# Nanobody replacements against an HpcH/HpaI aldolase

A phenylalanine on a β-strand lay at the heart of this site, offering a binder both its ring and its backbone. It belonged to the target, an HpcH/HpaI aldolase/citrate lyase domain-containing protein.

Target sequence: MAELRPNLEKRKLNEGKIVSVAMGPITGDLIEIFSQLDFDAIWLEAEHGPVDFADIPDLTRACDVWGKTSIVRVNRVNTGDIYRTLDSGAMGICVPHVNTAAEARAVVDAAKFGPIGHRGMYTSRHGIGVKDYVKKANEETLISIIIEDVEAINNLSEILETDHIDAFFVAPRGPRSKYGSYWRD

Starting nanobody: QVQLVESGGGSVQAGGSLRLSCAASGTTDSIFLMGWFRQAPGKEREGVAALLPDIGFAYYADSVKGRFTVSLDNAKNTVYLQMNSLKPEDTALYYCAASSSFIIMRLRPSNFDYWGQGTQVTVSA

Predicted structure:
């Protein structure tokens, strides 16, 4: 009987601890080299980088071997991109361009199994041989989103009230420039 | 580096009001998030409220919504916590906190990098 790999980054965050993430284009060999450094997690870039679904199983295996939490930034709010990424072995996801509470809920719905969401069960690499995988996965999967468009500012309160999101990244690009214009004197 | 100094704590009877102040100094233009936390004896530190200074957006713990208000004085780099309709269960050491990271994890202590020394609030029945 296999045990589900715990998401050590999520657990450190829940304990009030600082976590560190290594970023950049990563191959399995680079992940092994980077793993000599004292990072908690590895960022796998599928929005602005070359990581594709075919790459994820191997890259996340390299993370697993070296005890690093894998986080994949997917391209958009898209149900298929989210659950395929998780099924391929990502321990967490980051979804860009989330602008509404409905979109934030759609991310949760795609990433979590019932009763939390509607992620479908077929084959998940981390679930092989794991008893009660659906329940355990809902506890370990890390969900993060990026608030980076002006539209999201108007909906920020409702977005932040969305349950089951672990972190809300606020990108300084567009929203900060326009915020300074709108809310300062 | 950011330094935070709280003031305004004290004793008050239930139903009363207090206003806490948090003066920030140092590299204050790097602050993304300001927050208020509290810790009662024998309990864990809990989040009370937070504010994004750049846009004036504030959010609150359910236990204080409608009673507490966070506000900002940009000219003085000072954040205030107005506490109204105080209850004995609000008795705690109140801490100001700040973060330069562009991340919101609601009112979790791990969201914040800088901490003040605290100011005591005591609410008597």
């Amino acid at each position: 009987m296999a045990e589900l790999r715990p998401n050590l980054e999520k657990r450190k965050l829940n304990e009030g601890k600082i976590v560190s993430v290594a970023m950049g284009p990563i191959t399995g060999d680079l992940i092994e080299i980077f793993s000599q450094l004292d990072f908690d997690a590895i960022w796998l870039e599928a929005e602005h980088g070359p990581v594709d679904f075919a790459d994820i199983p191997d890259l996340t295996r390299a993370c697993d071997v070296w005890g690093k939490t894998s986080i994949v930034r997917v391209n958009r709010v898209n149900t298929g991109d989210i659950y395929r990424t998780l099924d391929s072995g990502a321990m967490g996801i980051c979804v860009p361009h989330v602008n509404t509470a409905a979109e934030a809920r759609a991310v949760v719905d795609a990433a979590k199994f019932g009763p939390i969401g509607h992620r479908g069960m077929y084959t998940s690499r981390h679930g092989i041989g794991v008893k009660d995988y659906v329940k355990k996965a809902n506890e370990e999967t890390l969900i993060s989103i990026i608030i980076e468009d002006v539209e999201a500012i108007n909906n920020l309160s409702e977005i932040l009230e969305t349950d089951h999101i672990d972190a809300f990244f606020v990108a300084p690009r567009g929203p900060r420039s326009k915020y300074g214009s709108y809310w300062r004197d | 580096q950011v330094q935070l100094v709280e003031s305004g704590g004290g004793s008050v009877q239930a139903g009363g009001s207090l206003r806490l102040s948090c003066a920030a100094s140092g590299t204050t233009d790097s602050i993304f998030l300001m927050g208020w936390f509290r810790q009662a004896p024998g309990k864990e530190r809990e989040g009370v409220a937070a504010l994004l200074p750049d846009i004036g957006f504030a959010y609150y713990a359910d236990s204080v919504k409608g009673r507490f208000t966070v506000s900002l004085d940009n000219a003085k780099n000072t954040v205030y916590l107005q506490m109204n309709s105080l209850k004995p269960e609000d008795t705690a050491l109140y801490y100001c906190a700040a973060s330069s990271s562009f991340i919101i994890m609601r009112l979790r202590p791990s969201n914040f990098d800088y901490w003040g020394q605290g100011t005591q609030v005591t609410v008597s029945a």

All structures and changes in binding came from computation, not experiment. Numbering is sequential along each chain and follows no antibody scheme. Each step was made on the parent, the best design up to that point.

## Step 1: Ile104Val + Arg108Tyr

In the binder's CDR3, Ile104 rested against target Leu160, Phe168 and Val170 and shared a backbone hydrogen bond with Phe168. Binder Arg108 hydrogen-bonded to target Asn14. Replacing both was predicted to weaken binding, and the parent stayed.

The nanobody shifted, leaving its Val104 against target Ala167 alone, while its Tyr108 met target Asn14 and Gly16. The shorter valine probably filled the hydrophobic patch less well, though its effect was not isolated.

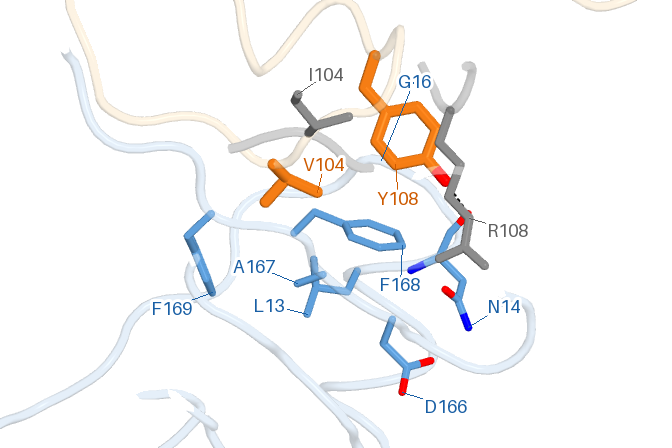
Ile104Val + Arg108Tyr near target Asn14, Ala167 and Phe168, with old side chains gray, new ones orange and target residues blue. These views use one predicted model apiece and draw its polar contacts as dashes; the discussion ignores those that don't recur across predictions.

## Step 2: Arg106Gly

CDR3 Arg106 lay against target Phe168 and hydrogen-bonded to the target backbone at Leu160, Thr162 and Ile165. Glycine left predicted binding about the same and was not kept.

Those contacts disappeared, while binder Arg108 gained a hydrogen bond to the backbone of target Asp166. That bond may have compensated, or the cost of desolvating Arg106 may have offset much of its contribution.

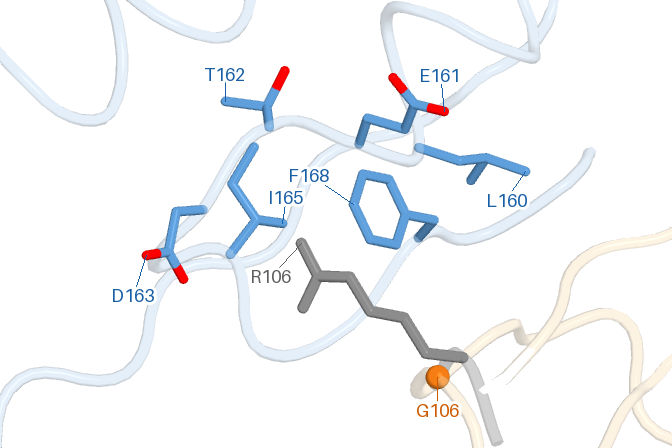
Arg106Gly beside target Leu160, Thr162, Ile165 and Phe168.

## Step 3: Asp54Val + Arg106Asn

CDR2 Asp54 formed a salt bridge with target Arg176, and binder Arg106 held the backbone contacts just described. The pair was predicted to weaken binding greatly and was discarded.

The nanobody could not be placed reliably, so no new contacts could be read. Since Arg106 had been dispensable, suspicion fell on the loss of Asp54, although asparagine need not behave like glycine.

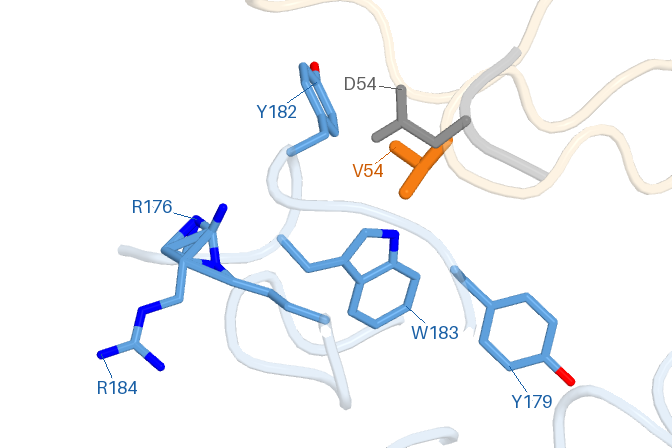
Asp54Val with target Arg176, Tyr179 and Trp183.

## Step 4: Phe57Val + Leu107Gly

CDR2 Phe57 leaned on a target helix at Leu156, Ser157 and Leu160, whereas CDR3 Leu107 had no lasting contact. Together the replacements were predicted to strengthen binding, and this variant became the parent.

Binder Val57 still met target Leu156 and Ser157, and binder Gly107 stayed clear. The binder's Ala58 gained a backbone hydrogen bond to target Ser157, and its Tyr59 and Tyr60 reached target Glu161. Losses included the salt bridge from binder Asp54. A smaller residue at 57 may have let CDR2 settle along the helix, but added flexibility in CDR3 could also have helped.

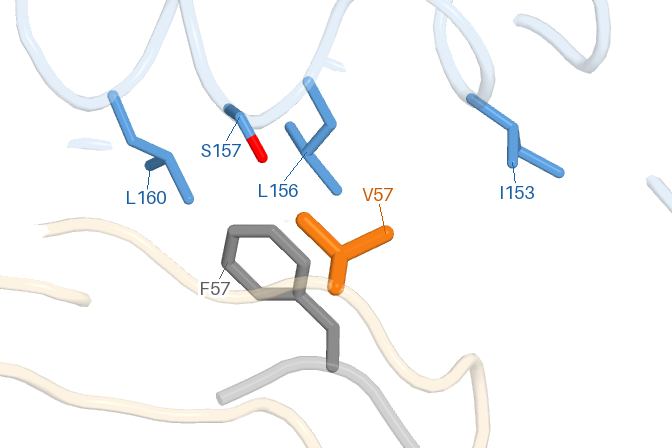
Phe57Val against target Leu156, Ser157 and Leu160.

## Step 5: Leu52Asp + Ile104Ala

CDR2 Leu52 grazed target Leu156, Leu160 and Val170. Binder Ile104 sat on the latter two and paired with the backbone of target Phe168. Predicted binding weakened sharply, so neither replacement was retained.

No dependable model of the complex emerged. Putting a charge beside a hydrophobic patch and trimming the side chain that covered it were both plausible causes.

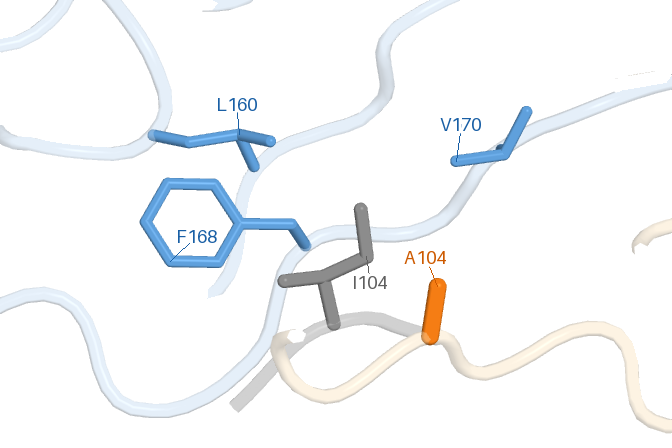
Ile104Ala among target Leu160, Phe168 and Val170.

## Step 6: Ile55Phe

CDR2 Ile55 only brushed target Leu156. Phenylalanine was predicted to strengthen binding and was carried forward.

The ring contacted target Leu156, Val170, Arg173 and Trp183, and binder Leu52 closed onto target Leu160, although binder Tyr59 and Tyr60 released target Glu161. A broad, flat side chain probably covered nonpolar surface beyond isoleucine's reach, and aromatic rings also pair well with arginine.

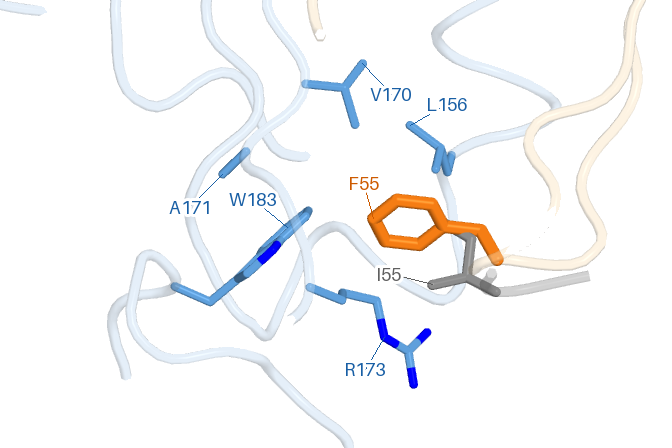
Ile55Phe with target Leu156, Val170, Arg173 and Trp183.

## Step 7: Arg106Ser + Ser110Arg

Binder Arg106 now bonded to the target backbone from Leu160 to Thr162, touched target Phe168 and formed a salt bridge with target Asp163. CDR3 Ser110 nestled against target Gly16 and Lys17. Much weaker binding was predicted, and the parent stood.

Binder Ser106 kept only glancing contacts, while binder Arg110 bonded to the backbone of target Asn14 and lay along Glu15 and Gly16. Arginine may have been too bulky for serine's place, but the lost network at 106 could also have mattered in this parent.

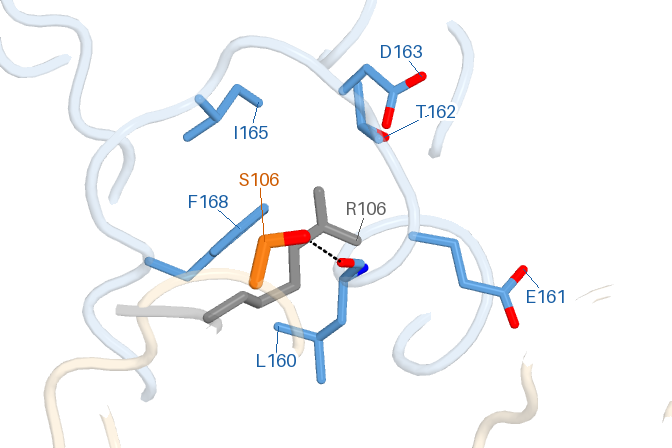
Arg106Ser near target Leu160, Glu161, Thr162 and Asp163.

## Step 8: Ser110Ile

Binder Ser110, against target Gly16 and Lys17, was next replaced alone. Isoleucine was predicted to weaken binding severely and was dropped.

The variant's bound position was uncertain. Because glycine lets a partner approach its backbone closely, this target loop likely suited a small residue, a reading that also fitted step 7.

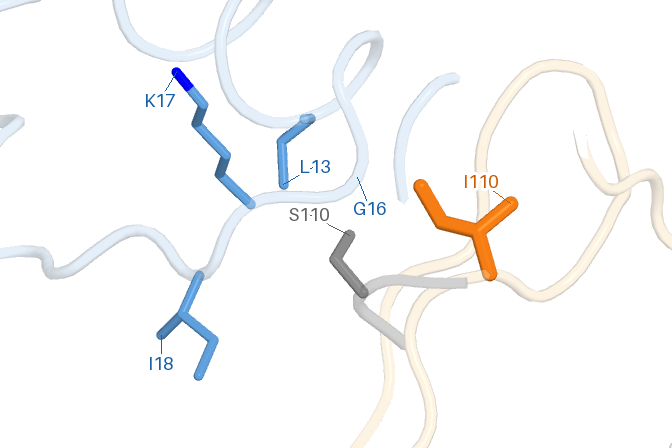
Ser110Ile, laid onto the parent's pose, beside target Gly16 and Lys17.

## Step 9: Ser100Glu + Phe102Asn

In CDR3, Ser100 had no persistent contact. Phe102 touched target Phe169, Val170 and Pro172 and shared a backbone hydrogen bond with Val170. The pair was predicted to strengthen binding, and both entered the parent.

Binder Asn102 kept that bond and added another to the backbone of target Val170, while binder Glu100 found no steady partner. Satisfying the strand's polar edge may have been worth more than the ring's packing, though an indirect effect of glutamate remained possible.

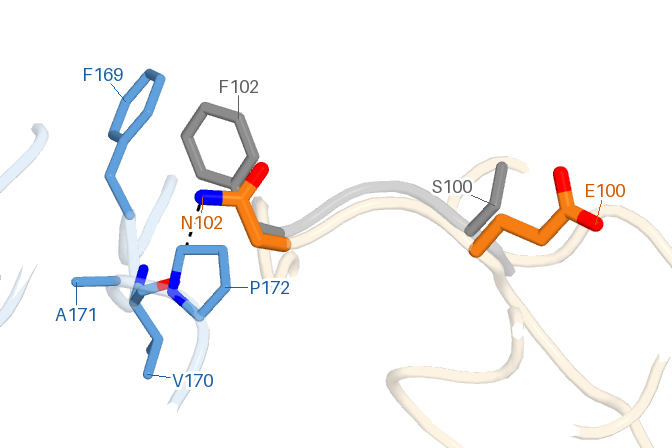
Ser100Glu + Phe102Asn with target Phe169, Val170 and Pro172.

## Step 10: Ala58Trp

CDR2 Ala58 made only light contact with target Ser157. With tryptophan, predicted binding weakened substantially, so alanine stayed.

The indole reached target Leu156 and Leu160, but the nanobody moved. Its Arg106 came off target Phe168 and its Arg108 off target Leu13. Accommodating the large ring apparently disturbed the fit elsewhere.

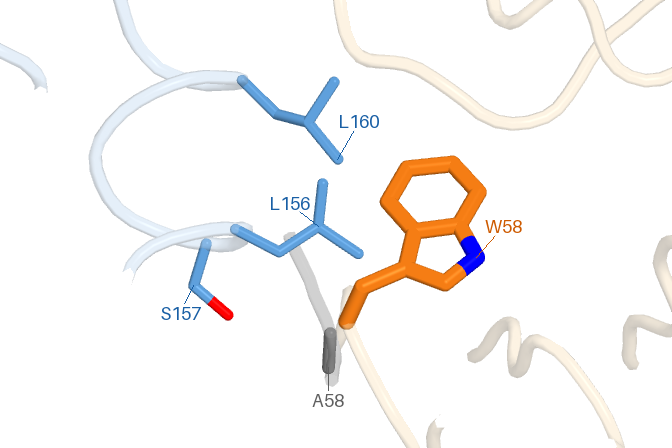
Ala58Trp beside target Leu156, Ser157 and Leu160.

## Step 11: Phe32Tyr + Phe55Met

CDR1 Phe32 rested on target Val170, and binder Phe55 on target Leu156, Val170 and Arg173. These replacements were predicted to weaken binding and were set aside.

Binder Tyr32 preserved its contact, but Met55 traded the ring's partners for target Trp183, and binder Leu52 left target Leu160. Losing the ring was the likelier cause, although the new hydroxyl was not tested separately.

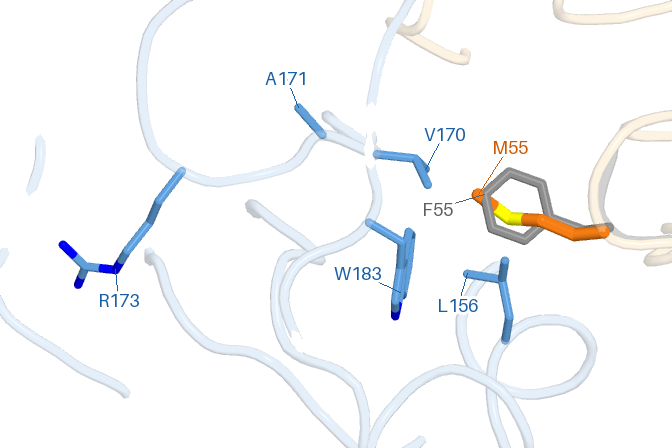
Phe55Met with target Leu156, Val170, Arg173 and Trp183.

## Step 12: Ile31Asp + Asn102Tyr

CDR1 Ile31 had no stable contact, while binder Asn102 hydrogen-bonded to the backbone of target Val170. The prediction was for far weaker binding, and the parent was unchanged.

There was no trustworthy arrangement to inspect. Tyrosine may have forfeited asparagine's extra bond, but the similar phenylalanine had been accommodated earlier, so the new charge in CDR1 may have shared responsibility.

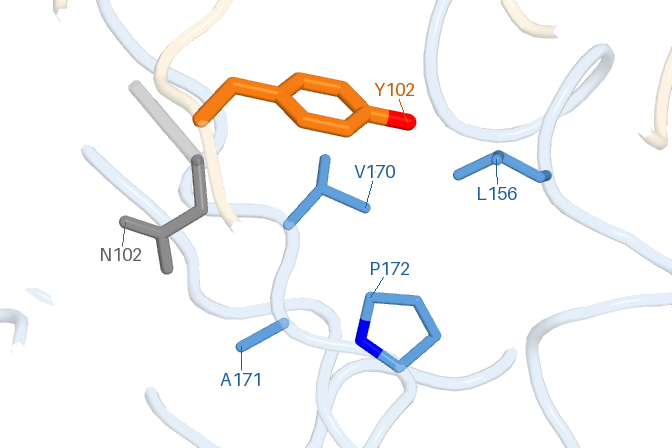
Asn102Tyr near target Val170, Ala171 and Pro172.

## Step 13: Phe55His

Binder Phe55 lay against target Leu156, Val170 and Arg173. Histidine made little difference to predicted binding, and phenylalanine remained.

The imidazole still met target Leu156 and Arg173, though no longer Val170. Set beside isoleucine and methionine, it suggested that a flat ring mattered more here than hydrophobicity alone.

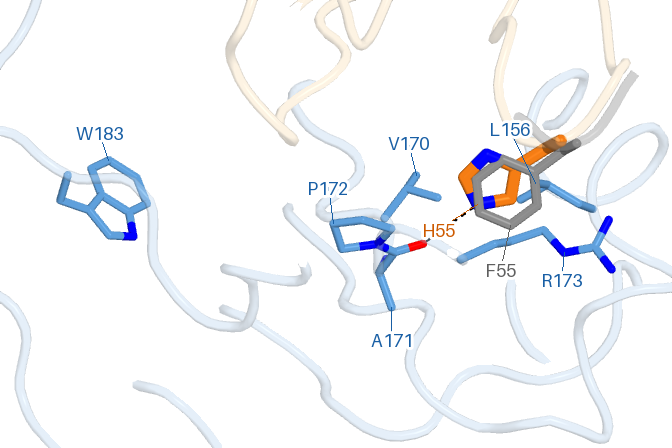
Phe55His among target Leu156, Val170 and Arg173.

## Step 14: Asp29Tyr

CDR1 Asp29 had no regular partner on the target. Tyrosine was predicted neither to strengthen nor to weaken binding appreciably and was not adopted.

It merely skimmed target Arg176, probably too peripheral a contact to matter.

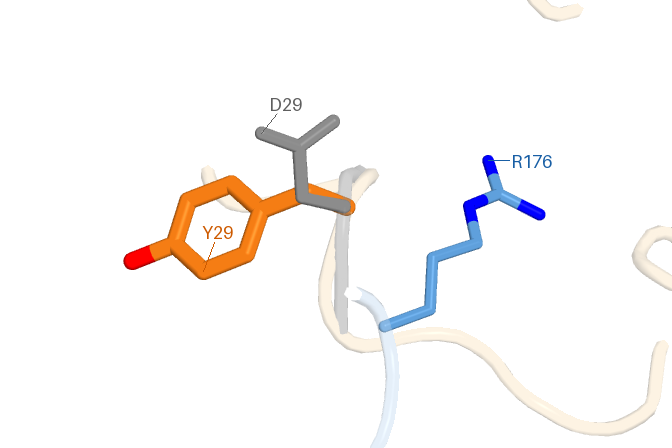
Asp29Tyr near target Arg176.

## Step 15: Arg108Thr

Binder Arg108 lay along target Leu13 and Asn14, hydrogen-bonding to both. Predicted binding was essentially unchanged with threonine, and the parent was kept.

Binder Thr108 made only faint contact with target Leu13 and Gly16, and binder Ile104 lost its packing against target Phe168. A new hydrogen bond from binder Ser110 to the backbone of target Gly16 may have offset these losses.

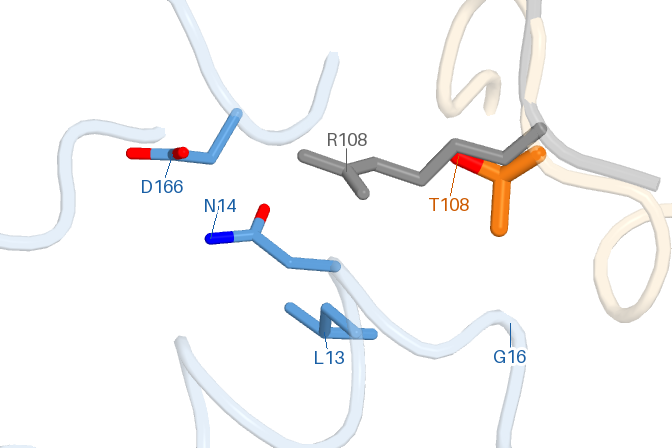
Arg108Thr beside target Leu13, Asn14 and Gly16.

## Final design: Ile55Phe + Phe57Val + Ser100Glu + Phe102Asn + Leu107Gly

The best design combined steps 4, 6 and 9. It was predicted to bind far more strongly than the starting nanobody, through a confidently modelled interface.

Final sequence: QVQLVESGGGSVQAGGSLRLSCAASGTTDSIFLMGWFRQAPGKEREGVAALLPDFGVAYYADSVKGRFTVSLDNAKNTVYLQMNSLKPEDTALYYCAASESNIIMRGRPSNFDYWGQGTQVTVSA

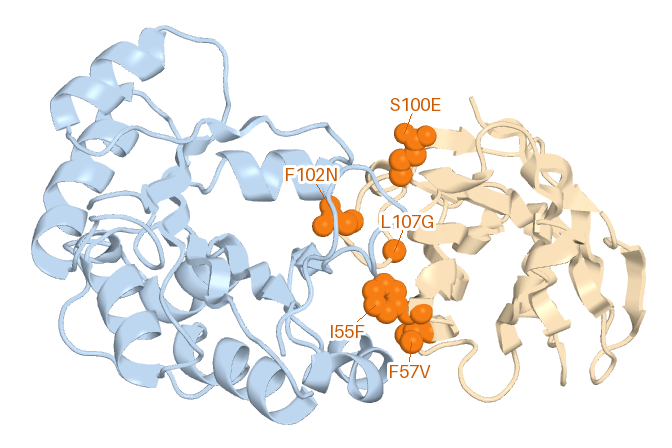
The final complex, with the target pale blue, the binder pale orange and side chains that differ from the start as orange spheres.

## What the predictions favored

The predictions favored a CDR3 that paired with the target strand, through backbone bonds from binder 102 to target Val170 and from binder 104 to target Phe168. Asparagine at 102, introduced alongside Glu100, added a further bond. Hydrophobic side chains completed this core: binder Ile103 on target Phe169, binder Ile104 on target Leu160, Phe168 and Val170, and binder Met105 on target Leu13 and Ala167. Positions 103 and 105 were never varied.

Elsewhere on the binder, the preferred pattern was an aromatic ring at 55, compact residues at 57 and 58, nonpolar Phe32 and Leu52, and a small serine at 110. Binder Arg106 and Arg108 were richly connected, yet each was replaced singly at little predicted cost, Arg106 only in the starting design.

The clearest thing to avoid was bulk at binder 58 or 110. Shortening Ile104, charging positions 31 or 52, and placing valine at 54, methionine at 55 or tyrosine at 102 also accompanied weaker predicted binding, but only in paired replacements, so their individual costs remained uncertain.